A lysine on one helix of the target, an HPt domain-containing protein from Flavobacteriales, lay where the heavy and light chains of an antibody Fv met, offering them both a hydrocarbon stem and a charged tip. All structures and effects described here were computed from a model, and none was confirmed by measurement.

Target: MLDPNAPIFEVSEEVRNSILEVYLRDAKQSIGEIEFGTIQKNHEDVRKAAHKLKGASATIGATQMTNICRSMENPLMQNLEMLSELKNTFETLKKEIG

Starting antibody: VH: QVQLQQSGPELVRPGASVKMSCKASGYTFTEYAMHWVKQRPGQALEWIGMIRTSSGKTTLNQKFRGKATLNVDKSSNTAYMQLSSLTSEDSAVYYCARYDAFDAYWGQGTTLTVSS VL: DIQMTQSPASLSASVGETVTITCRASENIYKNLTWYQQKQGKSPQLLVYNANYLAEGVPSRFSGSGSGTQFSLKINSLQPEDFGGYFCQHSSIYSYTFGGGTKLEVK

Co-folded model of the target and the binder:
Amino acid sequence: MLDPNAPIFEVSEEVRNSILEVYLRDAKQSIGEIEFGTIQKNHEDVRKAAHKLKGASATIGATQMTNICRSMENPLMQNLEMLSELKNTFETLKKEIG
Amino acid sequence: QVQLQQSGPELVRPGASVKMSCKASGYTFTEYAMHWVKQRPGQALEWIGMIRTSSGKTTLNQKFRGKATLNVDKSSNTAYMQLSSLTSEDSAVYYCARYDAFDAYWGQGTTLTVSS
Amino acid sequence: DIQMTQSPASLSASVGETVTITCRASENIYKNLTWYQQKQGKSPQLLVYNANYLAEGVPSRFSGSGSGTQFSLKINSLQPEDFGGYFCQHSSIYSYTFGGGTKLEVK
């Protein structure tokens, strides 16, 4: 789930853990906004939340999260299947970070 | 911690209107929708609708169009629901809820009794 | 509109038994299903989200499973505090729908 060569592994363990804690909290909120916007067919709200989560995910090297978020910036990919995949990928990442 | 504090019980006559409240705390109110749910005694939960707290835009279950009106006051972090033209079928516990992909937080419920 | 069919409507069981409650969706909702527990006179509480993930603080004797249109909540080795109401819920385009509920009563 996390790229082992991501820059986040070059900082101290304390700094990394703090960054990852913030990421998990903010990602959870962004996924809620993506879900709500997907259900509402509010394509702009989904795009904004997915874009924010994409950037945060790329920063920590969460490649699979980054790819799903990039896809969900496209209105055609803002559907129940992609929402389910996003939520499952986040749970897997959350277990890895741990 | 997230809390949703609902207004107290209501006893009203048929044909009247009632307005109940849901005060939110422990999170940024405008970042989440507020949902309203009806439950008659011994019966299933029934989704009434939701309001986007940032904009005031609403989505209602078709069954409740003309019955329920949803509003928010962003300055007090409070959501409101008004029920009109009350009948005995409107006697129920009404919940506000904030739920998202991973969590659900419910108010304690407001009991409405419509009685002659 | 997606219909949710929950069964059984009521269930009698003894402490220590294992029970299963099901929800069926009228069309594919993938894993977008939530289970709630509701004690008499109380508001619902989250049990399971995304079909099979336990909410924080929920005992491991609870488990959710399923995807697509068929979902189950299983409770292993029932405890006295497990009796009460259980509801499933899905979200779909412009709609949130609850299952009809299951009353789990002590035999």

That lysine was Lys87. Numbering ran sequentially along each chain; antibody residues are marked heavy or light, and all others belong to the target.

The first variant had glycine in place of light Lys31, which only grazed Ser84 and Asn88. The replacement was expected to help and became the running best. The glycine backbone hydrogen-bonded to Ser84, perhaps because shedding the long side chain let the loop settle closer.

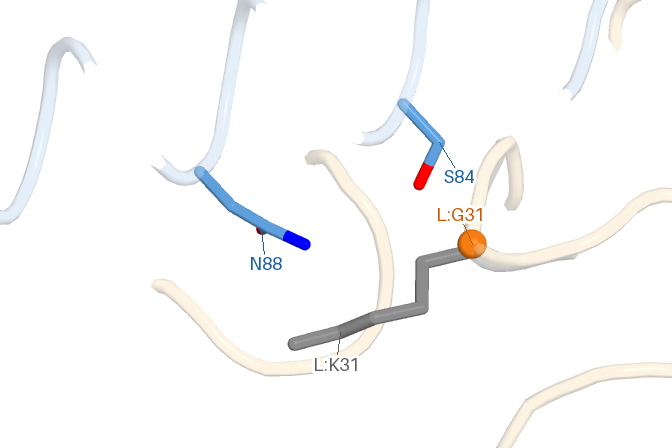
Glycine (orange) in place of light Lys31 (gray), beside target Ser84 and Asn88 (blue). Dashes in these pictures mark polar contacts in a single prediction; only those that persist from model to model count as bonds in the text.

Next came methionine in place of heavy Ala33, which rested against Phe36, and arginine in place of heavy Ala101, which rested against Lys87. The pair was expected to hurt badly. No reliable binding arrangement emerged, and either long side chain may have crowded a space that suited a methyl group.

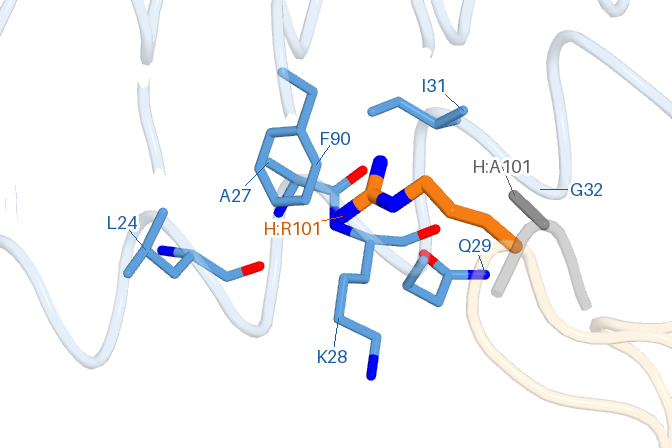
Arginine in place of heavy Ala101, overlaid on the earlier pose near Lys28, Ile31 and Gly32.

Leucine in place of heavy Ala33 was combined with leucine in place of light Tyr30 and glycine in place of light Tyr94. The alanine touched Phe36, light Tyr30 covered Leu80 and Glu81, and light Tyr94 lay along Gln40 and Lys41 while bonding backbone to backbone with Ile39. This variant was expected to hurt severely. The model could not place it with confidence, possibly because so much aromatic surface was gone.

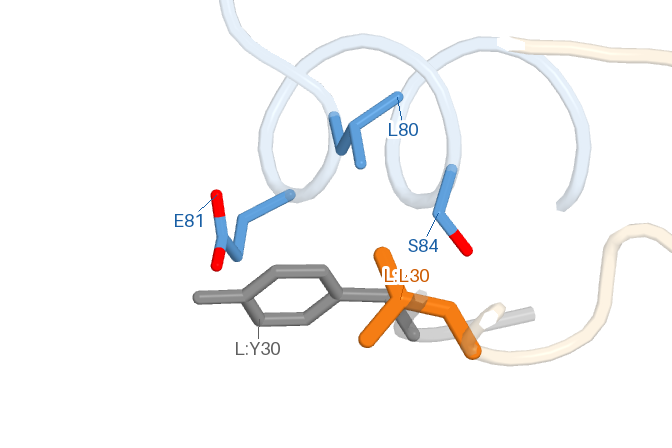
Leucine in place of light Tyr30, with Leu80, Glu81 and Ser84.

Another variant carried isoleucine in place of heavy Thr30, which had no steady partner, proline in place of heavy Ala101, beside Lys87, and lysine in place of light Tyr30, over Leu80 and Glu81. Together they were expected to hurt greatly. The complex became uncertain; proline may have distorted its loop, or lysine may have covered the leucine poorly.

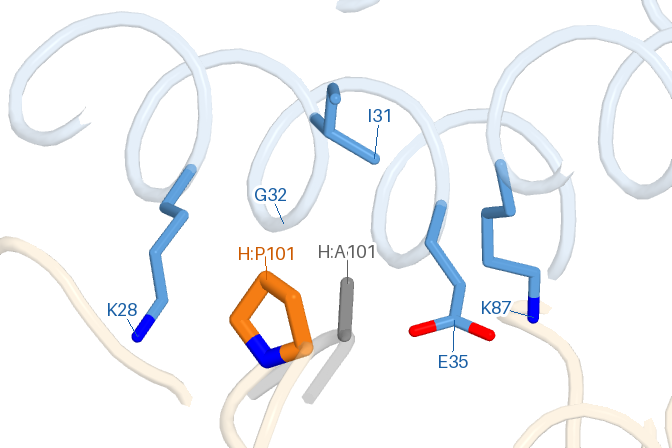
Proline in place of heavy Ala101, overlaid on the earlier pose near Ile31, Glu35 and Lys87.

Leucine in place of heavy Glu31 and proline in place of heavy Ala33 altered the partners of Gln29 and Phe36. With them came glutamine in place of light Asn32, which hydrogen-bonded to Lys87 and the Leu80 backbone. The set was expected to hurt badly, and its contacts could not be trusted. A longer amide might have overshot the asparagine's partners.

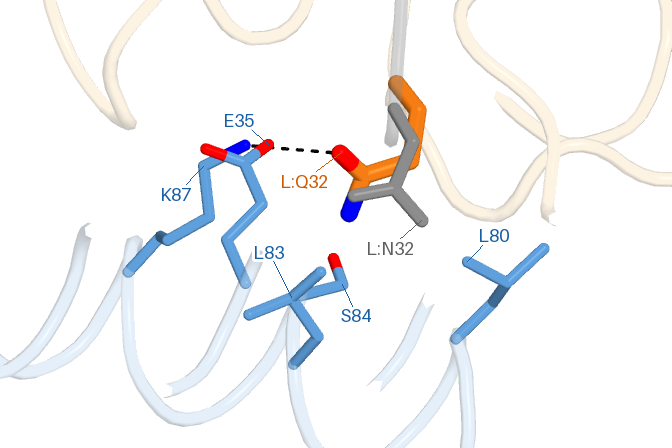
Glutamine in place of light Asn32, with Leu80, Ser84 and Lys87.

Glutamine in place of heavy Asp103, the salt-bridge partner of Lys28, accompanied serine in place of light Asn32, the link between Leu80 and Lys87. These replacements were expected to hurt considerably. No dependable pose remained, plausibly because glutamine lacked the charge or serine the reach.

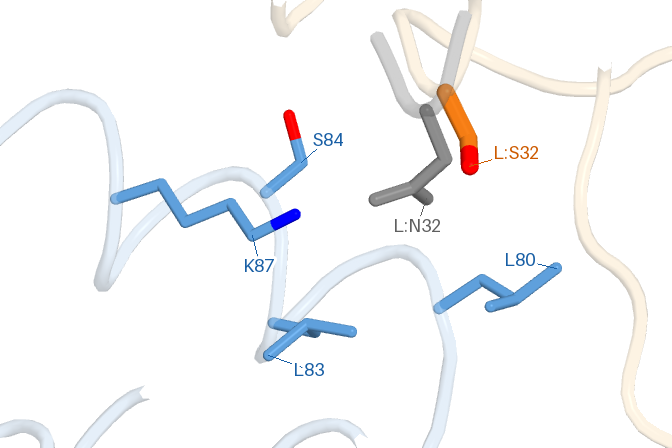
Serine in place of light Asn32, with Leu80, Ser84 and Lys87.

Histidine in place of heavy Phe102 changed the ring lying among Lys28, Ile31 and Phe90, while valine in place of light Asn32 changed the amide bonded to Leu80 and Lys87. The combination was expected to hurt severely, with the docking left unresolved. A polar ring probably suited that hydrocarbon patch less well, and a valine side chain could offer no hydrogen bonds.

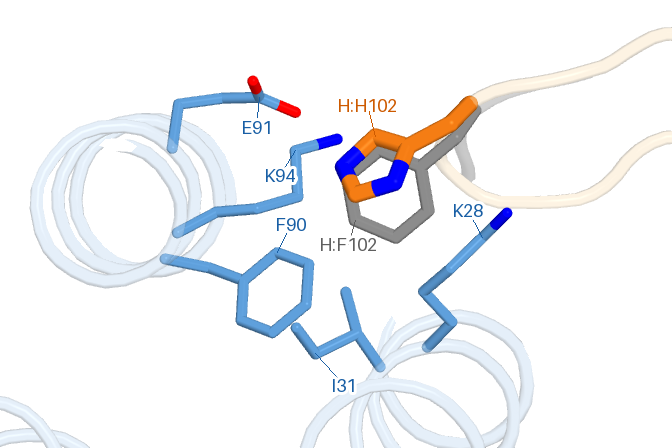
Histidine in place of heavy Phe102, overlaid on the earlier pose near Lys28, Ile31 and Phe90.

Asparagine in place of heavy Asp103, which paired with Lys28, was tried with threonine in place of light Ser92, which brushed Ile39 and Leu80. The two were expected to hurt greatly, and no convincing complex formed. Both variants that neutralized the aspartate fared poorly, hinting that its charge mattered, though neither isolated it.

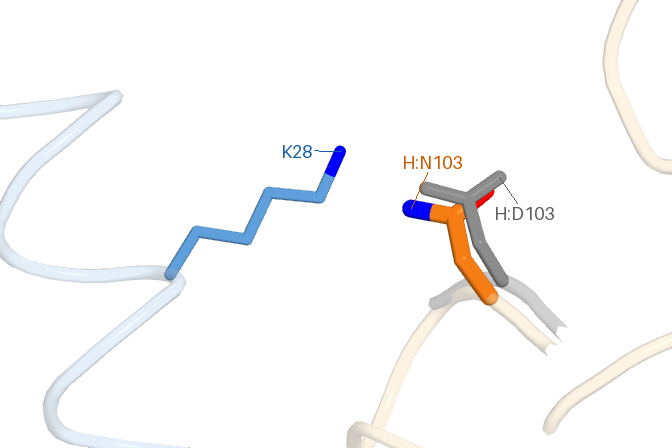
Asparagine in place of heavy Asp103, with Lys28.

Serine in place of heavy Glu31, which leaned on Gln29, came with threonine in place of heavy Ala101, which leaned on Lys87. This pair was expected to help, and both entered the running best. The serine scarcely reached Gln29, whereas the threonine kept Lys87, added Ile31 and hydrogen-bonded to Glu35. Its methyl and hydroxyl seemed to match that mixed surface, although the serine may also have contributed.

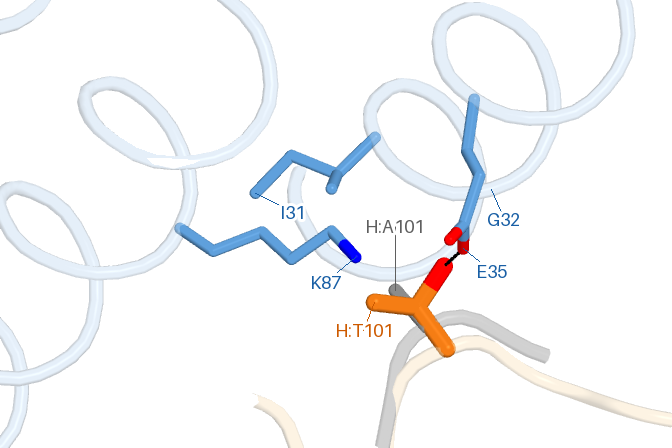
Threonine in place of heavy Ala101, with Ile31, Glu35 and Lys87.

Then came glycine in place of light Tyr30, over Leu80 and Glu81, and arginine in place of light Tyr94, along Ile39 to Lys41. They were joined by serine in place of light Asn50, which touched Lys87 and hydrogen-bonded to Asn88. The variant was expected to hurt badly. Its placement was doubtful, perhaps because packing had thinned across the light chain's footprint.

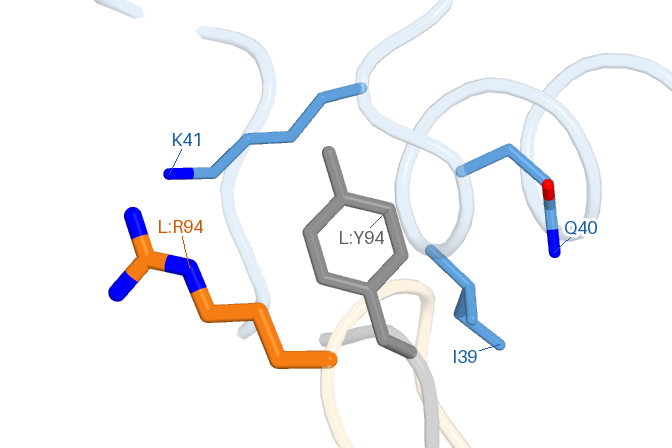
Arginine in place of light Tyr94, overlaid on the earlier pose near Ile39, Gln40 and Lys41.

Aspartate in place of heavy Thr101, asparagine in place of light Tyr30 and aspartate in place of light Asn32 followed. The threonine had met Ile31, Glu35 and Lys87, the tyrosine Leu80 and Glu81, and the original asparagine Leu80 and Lys87. These changes were expected to hurt severely and gave no trustworthy interface. Repulsion from Glu35 may have outweighed any attraction to Lys87.

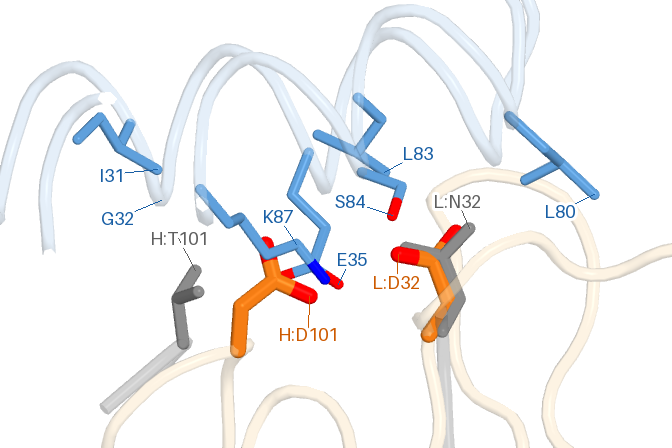
Aspartates in place of heavy Thr101 and light Asn32, overlaid on the earlier pose near Glu35, Leu80 and Lys87.

Glycine in place of light Asn50, the neighbor of Lys87 and hydrogen-bond partner of Asn88, was tested alone. It was expected to hurt greatly. This single replacement left the model without a firm pose, suggesting that the amide anchored the interface or that glycine made the loop too mobile.

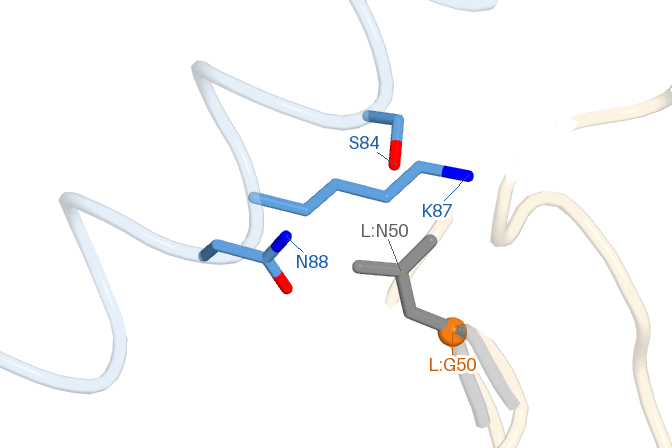
Glycine in place of light Asn50, with Ser84, Lys87 and Asn88.

Valine in place of heavy Thr101, amid Ile31, Glu35 and Lys87, was combined with glutamate in place of light Tyr49, which packed against and hydrogen-bonded to Glu91, and alanine in place of light Ser95, which skimmed Ile39. The trio was expected to hurt badly, and the binding geometry became unclear. Likely liabilities were the lost hydroxyl near Glu35 and an acid facing Glu91.

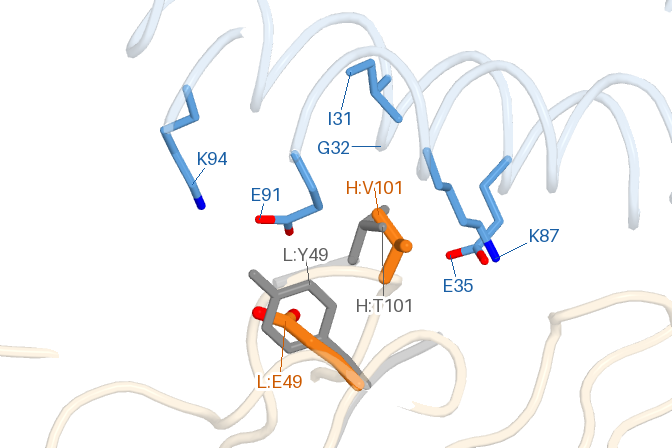
Valine in place of heavy Thr101 and glutamate in place of light Tyr49, with Glu35, Lys87 and Glu91.

Asparagine in place of light Tyr30, over Leu80 and Glu81, was paired with phenylalanine in place of light Tyr94, along Ile39 to Lys41. They were expected to hurt considerably. With no reliable structure, the loss of one tyrosine's ring could not be weighed against the loss of the other's hydroxyl.

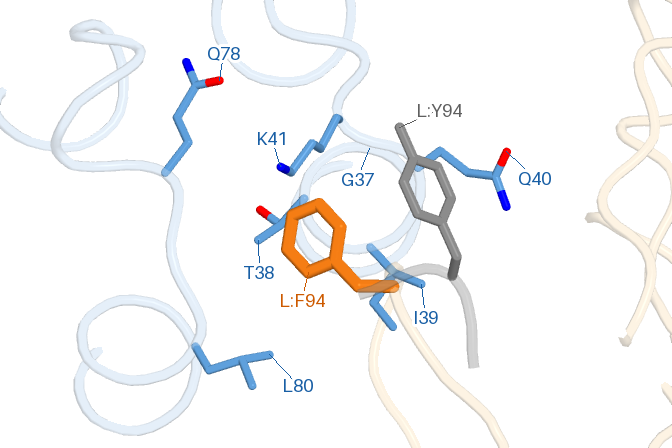
Phenylalanine in place of light Tyr94, overlaid on the earlier pose near Ile39, Gln40 and Lys41.

Another variant had arginine in place of heavy Tyr32, which grazed Gln29, proline in place of heavy Phe102, among Lys28, Ile31 and Phe90, and phenylalanine in place of light Tyr30, over Leu80 and Glu81. It was expected to hurt severely and could not be docked with assurance. Losing the heavy-chain phenyl ring was a plausible cause, though unproven.

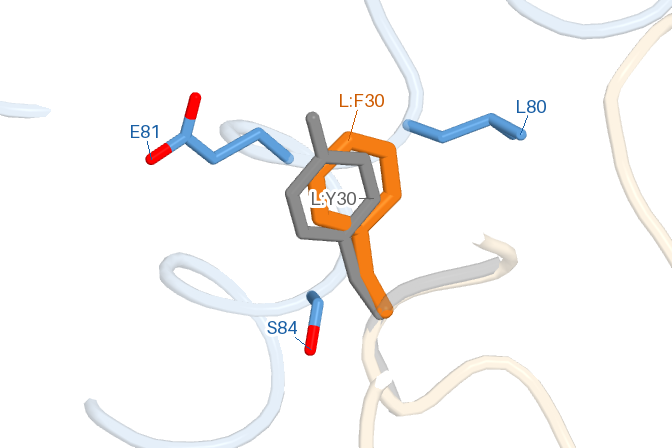
Phenylalanine in place of light Tyr30, overlaid on the earlier pose near Leu80, Glu81 and Ser84.

Proline in place of heavy Ala33, against Phe36, was then tried by itself. It was expected to hurt and was not kept. Proline still met Phe36, heavy Asp100 joined it there, and the heavy Thr101 backbone gained a hydrogen bond to Glu35, while light Tyr53 lost its packing against Asn88. These contacts did not clearly explain the setback.

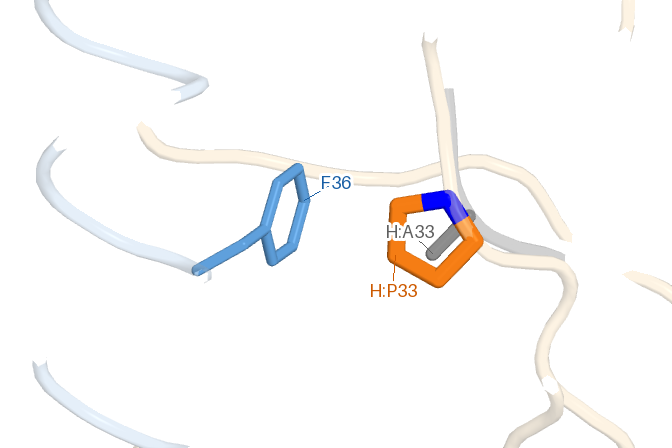
Proline in place of heavy Ala33, with Phe36.

Asparagine in place of heavy Met50, which lay against Phe36 and Gln40, came with glutamate in place of heavy Lys57, which brushed Gln40, and aspartate in place of light Ile93, which rested on Lys41. The set was expected to help greatly and became the running best. The aspartate kept the packing and added a salt bridge to Lys41, while light Ser92 settled onto Leu80. The asparagine only grazed Phe36 and Gln40, and the glutamate had no steady partner. Charge pairing was the most visible explanation, but the credit could not be divided.

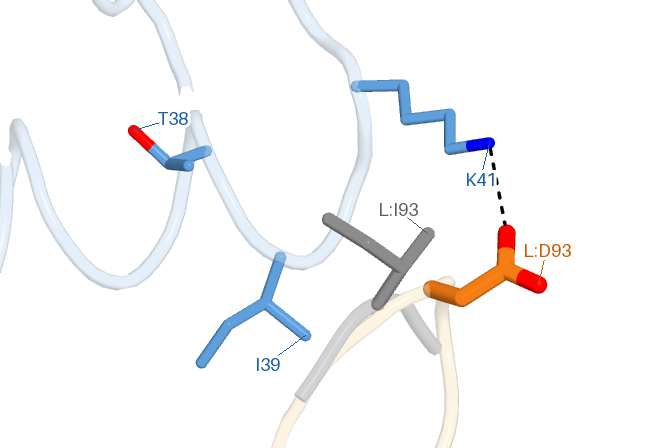
Aspartate in place of light Ile93, with Thr38, Ile39 and Lys41.

The best design overall thus carried heavy Ser31, Asn50, Glu57 and Thr101 with light Gly31 and Asp93. It was predicted to be far better than the start, with a confidently modelled interface.

Its sequence: VH: QVQLQQSGPELVRPGASVKMSCKASGYTFTSYAMHWVKQRPGQALEWIGNIRTSSGETTLNQKFRGKATLNVDKSSNTAYMQLSSLTSEDSAVYYCARYDTFDAYWGQGTTLTVSS VL: DIQMTQSPASLSASVGETVTITCRASENIYGNLTWYQQKQGKSPQLLVYNANYLAEGVPSRFSGSGSGTQFSLKINSLQPEDFGGYFCQHSSDYSYTFGGGTKLEVK

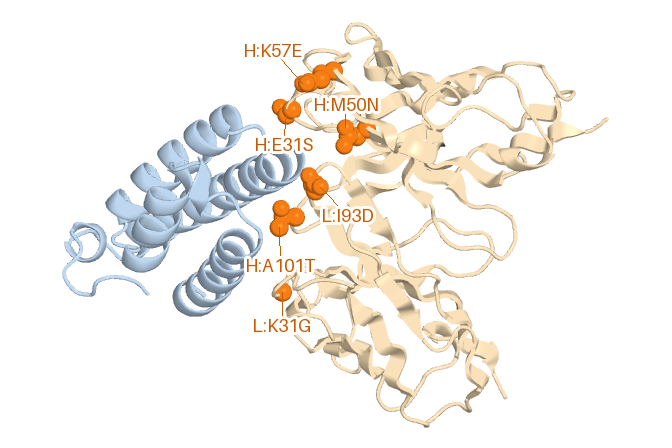
The whole final complex, with the target pale blue, the antibody pale orange and side chains that differ from the start as orange spheres.

Against this target, the predictions favored a compact polar center flanked by aromatic rings. Around Lys87, that meant asparagines at light 32 and 50, the latter supported by a lone replacement, and a small hydroxyl-bearing residue at heavy 101 to reach Glu35. Glycine suited light 31 beside Ser84, and alanine suited heavy 33 against Phe36. The favored designs kept phenylalanine at heavy 102 against Ile31 and Phe90, with tyrosines at light 30 over Leu80, light 49 and 53 by Glu91, and light 94 along Gln40 and Lys41. In the best design, light Asp93 paired with Lys41 and the unvaried heavy Arg52 with Asp45.

The predictions disfavored glycine at light 50 and proline at heavy 33. On the weaker evidence of combined replacements, they also argued against bulk at heavy 33, charge, proline or valine at heavy 101, and changes to light Asn32 or the contacting rings. The same held for neutralizing heavy Asp103, although its salt bridge to Lys28 was not among the final contacts.